Mutational analysis of a nanobody designed against GreA

The target is transcription elongation factor GreA from Betaproteobacteria.

Target sequence: MEGKLSAAQIIDPTQLDAGGKVVFGATVDLEDENSGDAVTYQIVGEDEADLKQGLINVSSPIARALIGKEEGDTAEVQAPGGVRRYEVVAVRYI

Starting nanobody, numbered sequentially rather than by an antibody scheme: QVQLVESGGGLVQPGGSLRLSCAASGSVYSVRLFGWYRQAPGEQRESVASMIGNGKTNYADSVKGRFTISRDNAKNTVALQMNSLKPEDTAVYYCHAIEFRFGPADNYWGQGTQVTVSS

All structures, and all judgments of whether a mutation strengthens, weakens or maintains binding, are computed rather than measured.

Trial 1 mutates the binder from R to N at position 32, in CDR1, and comes out ahead in the prediction. The arginine only grazes target E71 and V89, and the asparagine grazes V89 alone, while binder N107 stops resting against target D37. These contacts do not explain the gain. The variant becomes the incumbent, the design on which further mutations are made.

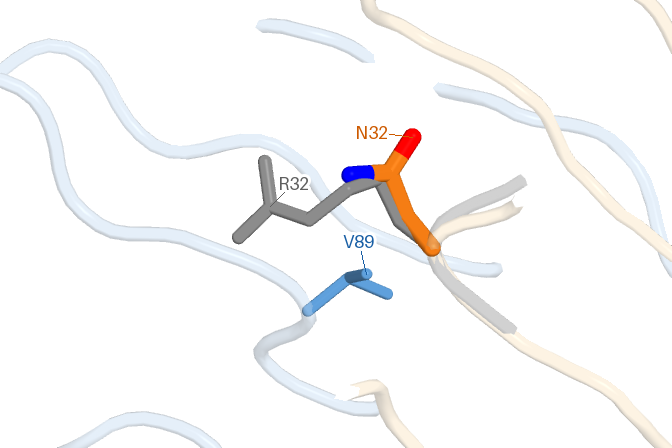
R to N at position 32 near target V89, with the old binder laid onto the new pose, the old side chain gray, the new one orange and the target blue. Dashes in these pictures mark polar contacts in a single prediction; the description keeps to bonds found in a majority of the models.

Trial 2, I to V at position 98 in CDR3, is computed to be unfavorable. Isoleucine lies against target E31 and A38, whereas valine, one carbon smaller, only brushes them and G36. The position appears to need enough nonpolar bulk to reach these target strands, and I98 stays.

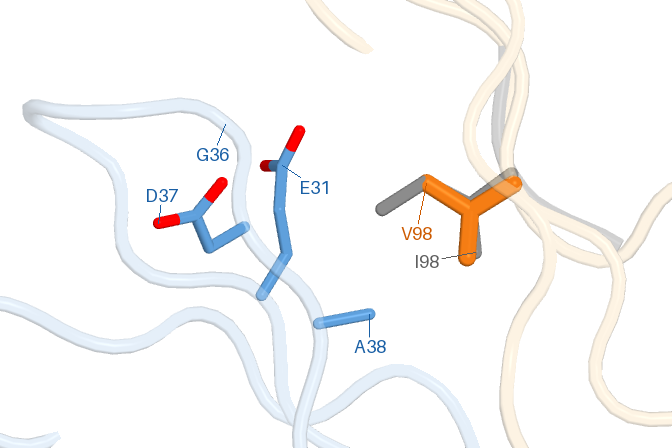
I to V at position 98, with target E31, G36, D37 and A38.

Trial 3 combines L to S at position 33, N to Y at position 54 and A to G at position 105, one in each CDR, for a large predicted loss. L33 covers target E31 and V89, but serine scarcely reaches V89, and Y54 finds no lasting partner. G105 gains a backbone hydrogen bond with target A38, and other contacts form and break elsewhere. Lost packing at position 33 is a plausible cause, though it is not isolated. The incumbent stands.

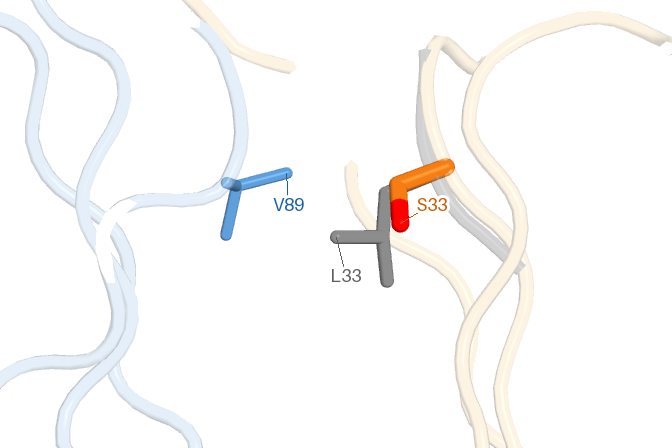
L to S at position 33 near target V89, with the old binder laid onto the new pose.

Trial 4 makes two CDR1 mutations, Y to F at position 29 and N to R at position 32, and comes out behind in the prediction. Neither ring at position 29 engages the target steadily, and the restored arginine merely skims target D29, V89 and A90. The result agrees with trial 1, again without a clear structural reason, and both mutations are dropped.

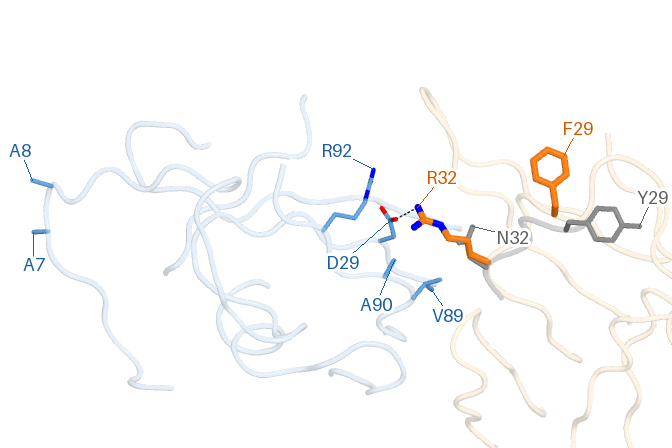
N to R at position 32 and Y to F at position 29, with target residues including D29, V89 and A90.

In trial 5, I to L at position 52 in CDR2 and F to L at position 100 in CDR3 give a predicted loss. L52 keeps the contacts of isoleucine with target E71, G72 and V89. L100 retains target D29 and V89 but loses A38, and binder Y37 loses its hydrogen bond to the backbone of target G36. The broader phenyl ring may span this surface better, although either mutation could be responsible. Neither is kept.

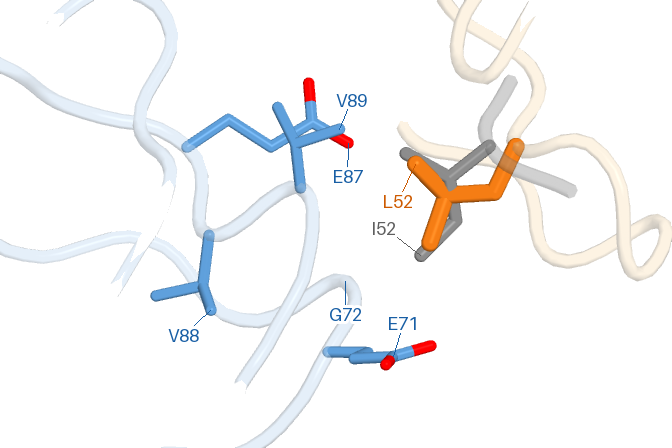
I to L at position 52, with target E71, G72, E87, V88 and V89.

Trial 6 introduces L to N at position 33, G to V at position 53 and N to F at position 107, and is far inferior by the score. The variant cannot be placed reliably on the target, so its contacts are unknown. Of the three original residues, only L33 makes substantial contact, with target E31 and V89. Its replacement is one suspect, but valine might also strain CDR2 where glycine allowed flexibility. The variant is discarded.

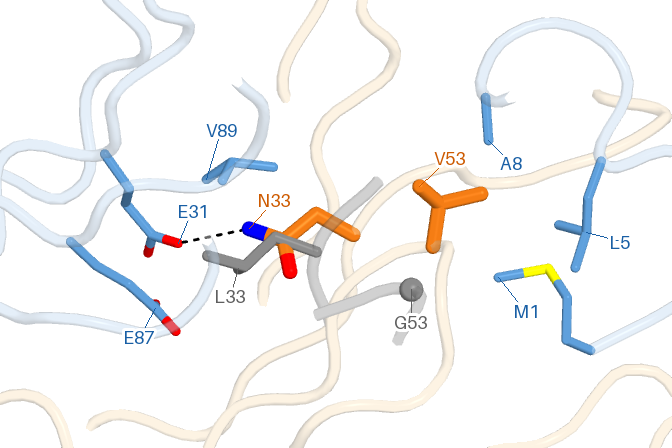
L to N at position 33 and G to V at position 53, with target residues including E31, E87 and V89.

Trial 7 joins Y to F at position 29, I to Y at position 52 and K to R at position 56. It falls far behind in the prediction and yields no dependable binding geometry. In the incumbent, which is retained, I52 sits against target E71, G72 and V89, and K56 forms a salt bridge with target D73. Tyrosine may be too bulky at position 52, but its effect cannot be separated from the others.

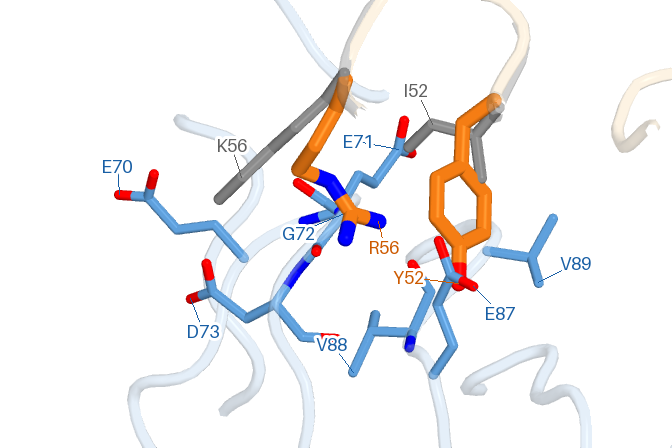
K to R at position 56 and I to Y at position 52, laid onto the earlier design's pose, near target E71, G72, D73 and V89.

Trial 8, with S to E at position 30, I to Q at position 98 and F to N at position 100, is computed to be strongly unfavorable. No trustworthy arrangement of the complex emerges. S30 has no stable partner in the incumbent, but I98 and F100 together cover target D29, E31, A38 and V89. Making both polar probably removes much of the hydrophobic surface of CDR3. None of the three is adopted.

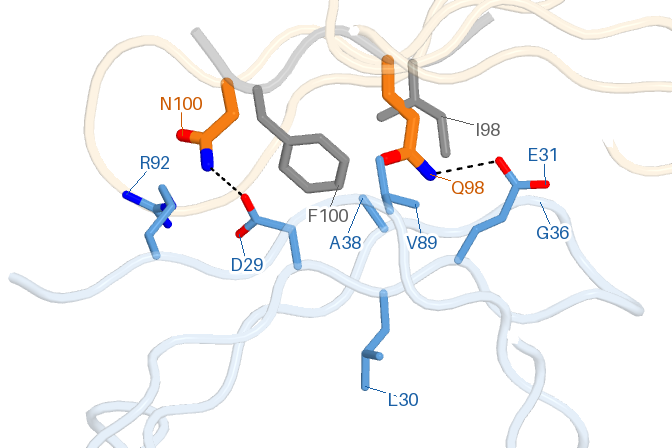
I to Q at position 98 and F to N at position 100, with target residues including D29, E31, A38 and V89.

Trial 9 pairs L to Y at position 33 with I to L at position 98, for a predicted gain. Y33 preserves the packing against target E31 and V89, extends it to E87 and hydrogen bonds to E31, while L98 keeps the contacts of isoleucine. Binder N107 gains a hydrogen bond to target D37, although binder H96 loses its bond to target E31 and binder Y37 releases target G36. Tyrosine plausibly suits this mixed surface by offering both a ring and a hydroxyl, but the credit cannot be divided. The double mutant becomes the incumbent.

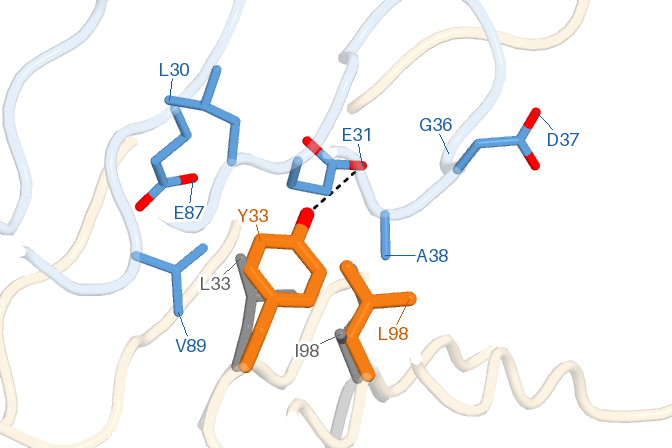
L to Y at position 33 and I to L at position 98, with target residues including E31, A38, E87 and V89.

Trial 10, Y to P at position 33, produces a large predicted loss, and the binder's placement becomes uncertain. Proline lacks the aromatic ring that meets target E31, E87 and V89, cannot donate a hydrogen bond and may distort CDR1. This single mutation marks position 33 as sensitive, and Y33 remains.

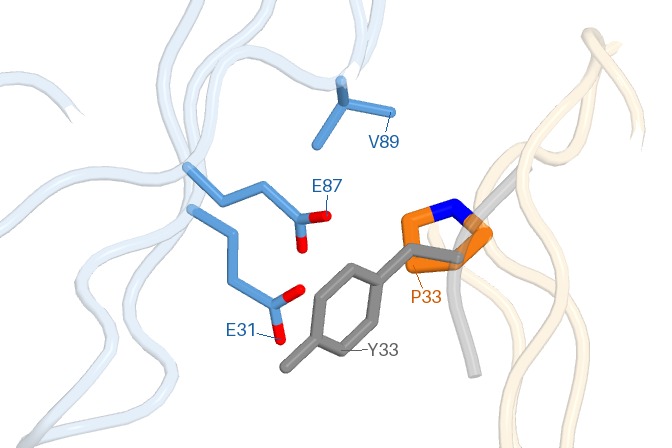
Y to P at position 33, with target E31, E87 and V89.

Trial 11 combines V to T at position 28, Y to P at position 33 and L to Y at position 98, and comes out far behind in the prediction. Position 28 stays out of steady contact, and P33 holds only target V89. Y98 adds hydrogen bonds to target E31 and the G36 backbone, but the binder shifts, and its Y37 and S50 lose their bonds to target E31 and E87, respectively. The new contacts apparently cannot offset these losses, and the incumbent is unchanged.

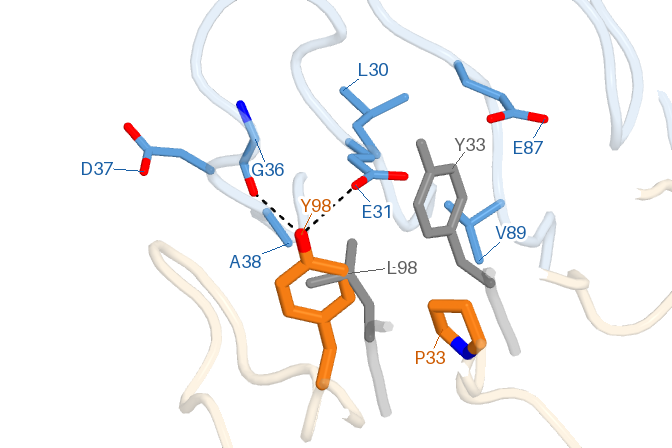
L to Y at position 98 and Y to P at position 33, with target residues including E31, G36, A38 and V89.

In trial 12, I to V at position 52, N to D at position 58 and F to L at position 100 make a variant that is far inferior by the score. N58, in CDR2, hydrogen bonds to target E87 and the G72 backbone. Aspartate bonds to target T74 instead and brings a negative charge close to target E33 and E87, where repulsion is likely. V52 trades target V89 for G72 and E87, and L100 again loses target A38. All three may contribute, and none is kept.

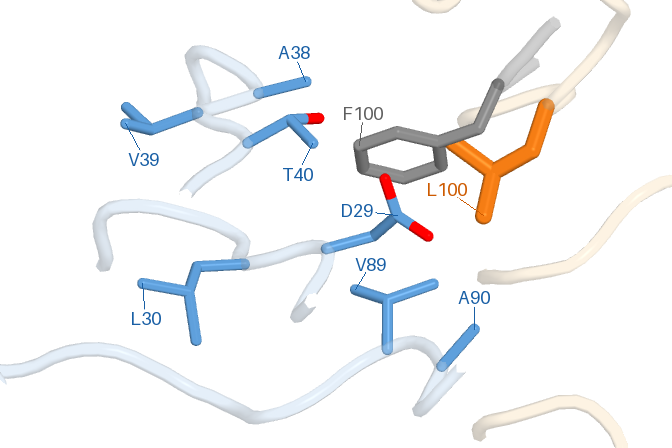
F to L at position 100, with target residues including D29, A38 and V89.

Trial 13 makes Y to E at position 33, I to F at position 52 and N to T at position 54, and is computed to be highly unfavorable. The complex is too uncertain for its contacts to be read. Judging from the incumbent, glutamate would face the like charges of target E31 and E87, and phenylalanine might crowd target E71 and V89. The variant is set aside.

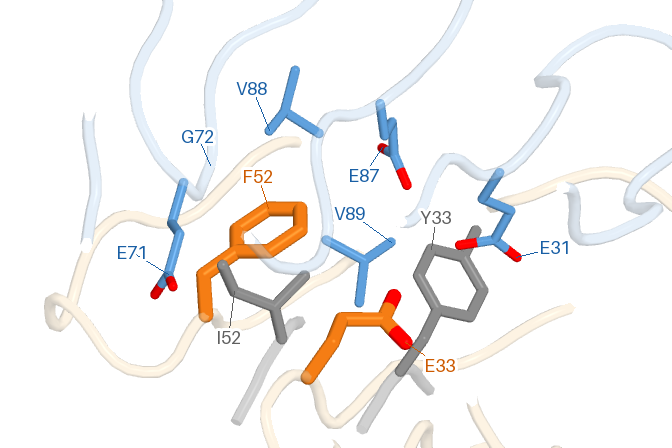
Y to E at position 33 and I to F at position 52, with target residues including E31, E71, E87 and V89.

Trial 14, N to R at position 107 in CDR3, comes out about level in the prediction. A hydrogen bond to target D37 gives way to packing and a salt bridge with the same residue. The attraction may only repay the cost of desolvating and ordering a long charged side chain. The incumbent keeps N107.

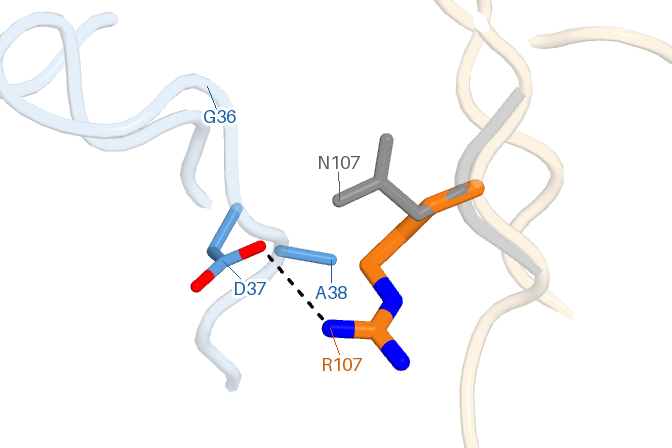
N to R at position 107, with target G36, D37 and A38.

Trial 15 pairs N to W at position 32 with F to Q at position 100, and the predicted loss is large. W32 settles against target V89, but Q100 gives up target D29, A38 and V89 for a glancing contact with R92. Binder Y33 also loses its packing with target E87. The result fits a need for a large hydrophobic group at position 100, though tryptophan may share the blame. Both mutations are rejected.

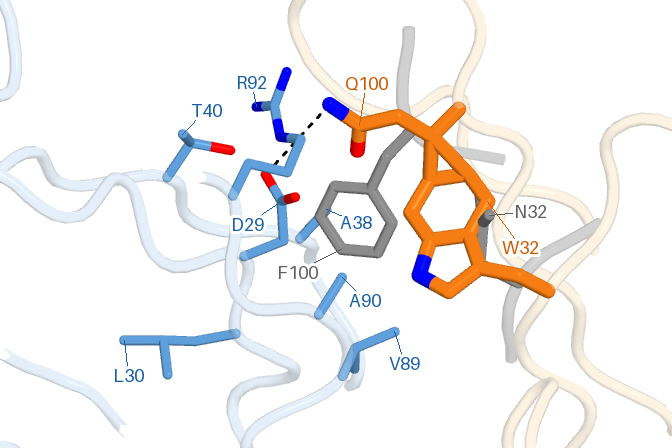
F to Q at position 100 and N to W at position 32, with target residues including D29, A38, V89 and R92.

Trial 16, K to R at position 56 in CDR2, is computed to be roughly neutral. Both side chains hydrogen bond to the backbone of target E71 and lie against G72. Arginine adds a salt bridge with target D73, while binder Y33 loses contact with target E87. Either basic residue seems adequate here, and K56 stays.

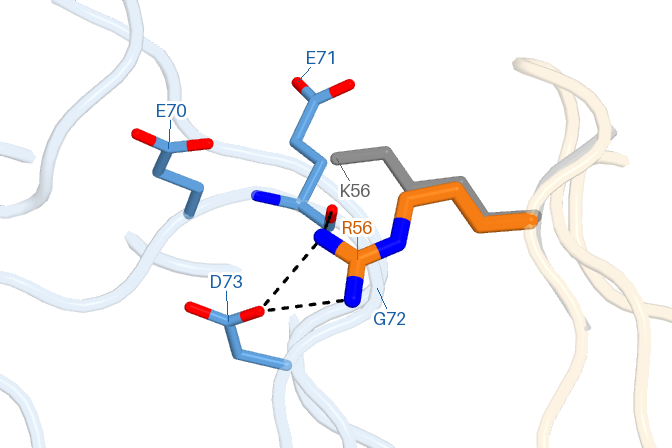
K to R at position 56, with target E70, E71, G72 and D73.

Trial 17 mutates S to Q at position 50, in CDR2, and is inferior by the score. Serine hydrogen bonds to target E87, whereas glutamine leans on E87 and bonds to target E31 instead. Binder Y33 and W109 lose their packing with target E87 and G36, respectively, suggesting that the longer side chain disturbs the surrounding fit. S50 is retained.

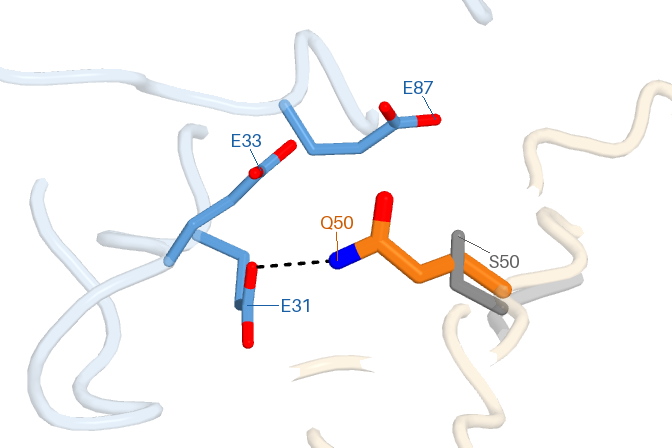
S to Q at position 50, with target E31, E33 and E87.

Trial 18 combines Y to F at position 29, P to S at position 104 and N to A at position 107, and is computed to be favorable. Positions 29 in CDR1 and 104 in CDR3 have no persistent target contact before or after, and A107 exchanges the hydrogen bond to target D37 for a faint touch on G36. The contacts do not account for the gain. All three mutations pass into the incumbent.

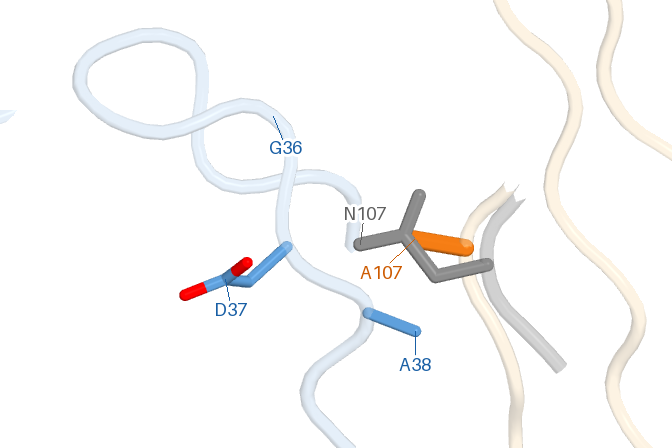
N to A at position 107, with target G36, D37 and A38.

Trial 19, L to N at position 98, comes out behind in the prediction. Packing against target E31 and A38 is replaced by hydrogen bonds to E31 and the G36 backbone. Binder H96 regains its bond to target E31 and binder Y37 its contact with target G36, but binder Y33 loses its bond to E31. As in trial 2, nonpolar coverage seems to matter here, and L98 is kept.

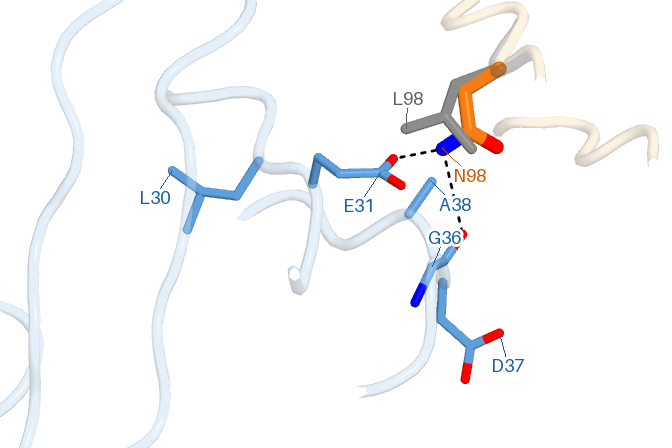
L to N at position 98, with target L30, E31, G36, D37 and A38.

The best design overall is the incumbent from trial 18, which differs from the start in carrying F29, N32, Y33, L98, S104 and A107. It comes out far ahead of the starting design in the prediction, and its interface is modelled with confidence.

Final sequence: QVQLVESGGGLVQPGGSLRLSCAASGSVFSVNYFGWYRQAPGEQRESVASMIGNGKTNYADSVKGRFTISRDNAKNTVALQMNSLKPEDTAVYYCHALEFRFGSADAYWGQGTQVTVSS

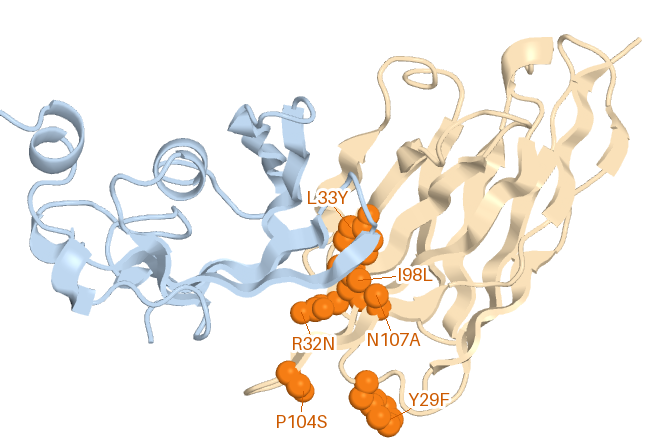
The whole final complex, with the target pale blue, the binder pale orange and the side chains that differ from the start as orange spheres.

On this acidic face of GreA, the predictions favor a binder that covers target E31, A38 and V89 with nonpolar surface and offers hydrogen bond donors to the carboxylates. Binder positions 33, 98 and 100 appear central. The preferred set is tyrosine at 33, leucine or isoleucine at 98 and phenylalanine at 100, supported by isoleucine at 52, although the evidence at 52 and 100 comes only from combined mutations. Around them, a small S50 and a neutral N58 bond to target E87, framework Y37 bonds to target E31, and H96 and W109 rest against target G36. Position 56 accepts lysine or arginine beside the acidic loop containing target E70 and E71.

The predictions disfavor proline at binder position 33, a smaller or polar residue at 98 and glutamine at 50. Combined mutations also argue, less firmly, against acidic residues at 33 or 58, small polar residues at 33, aromatic rings at 52 and loss of the ring at 100. Extra salt bridges from positions 56 and 107 bring no clear predicted gain, so the predictions favor preserving the central packing over adding charge pairs around it.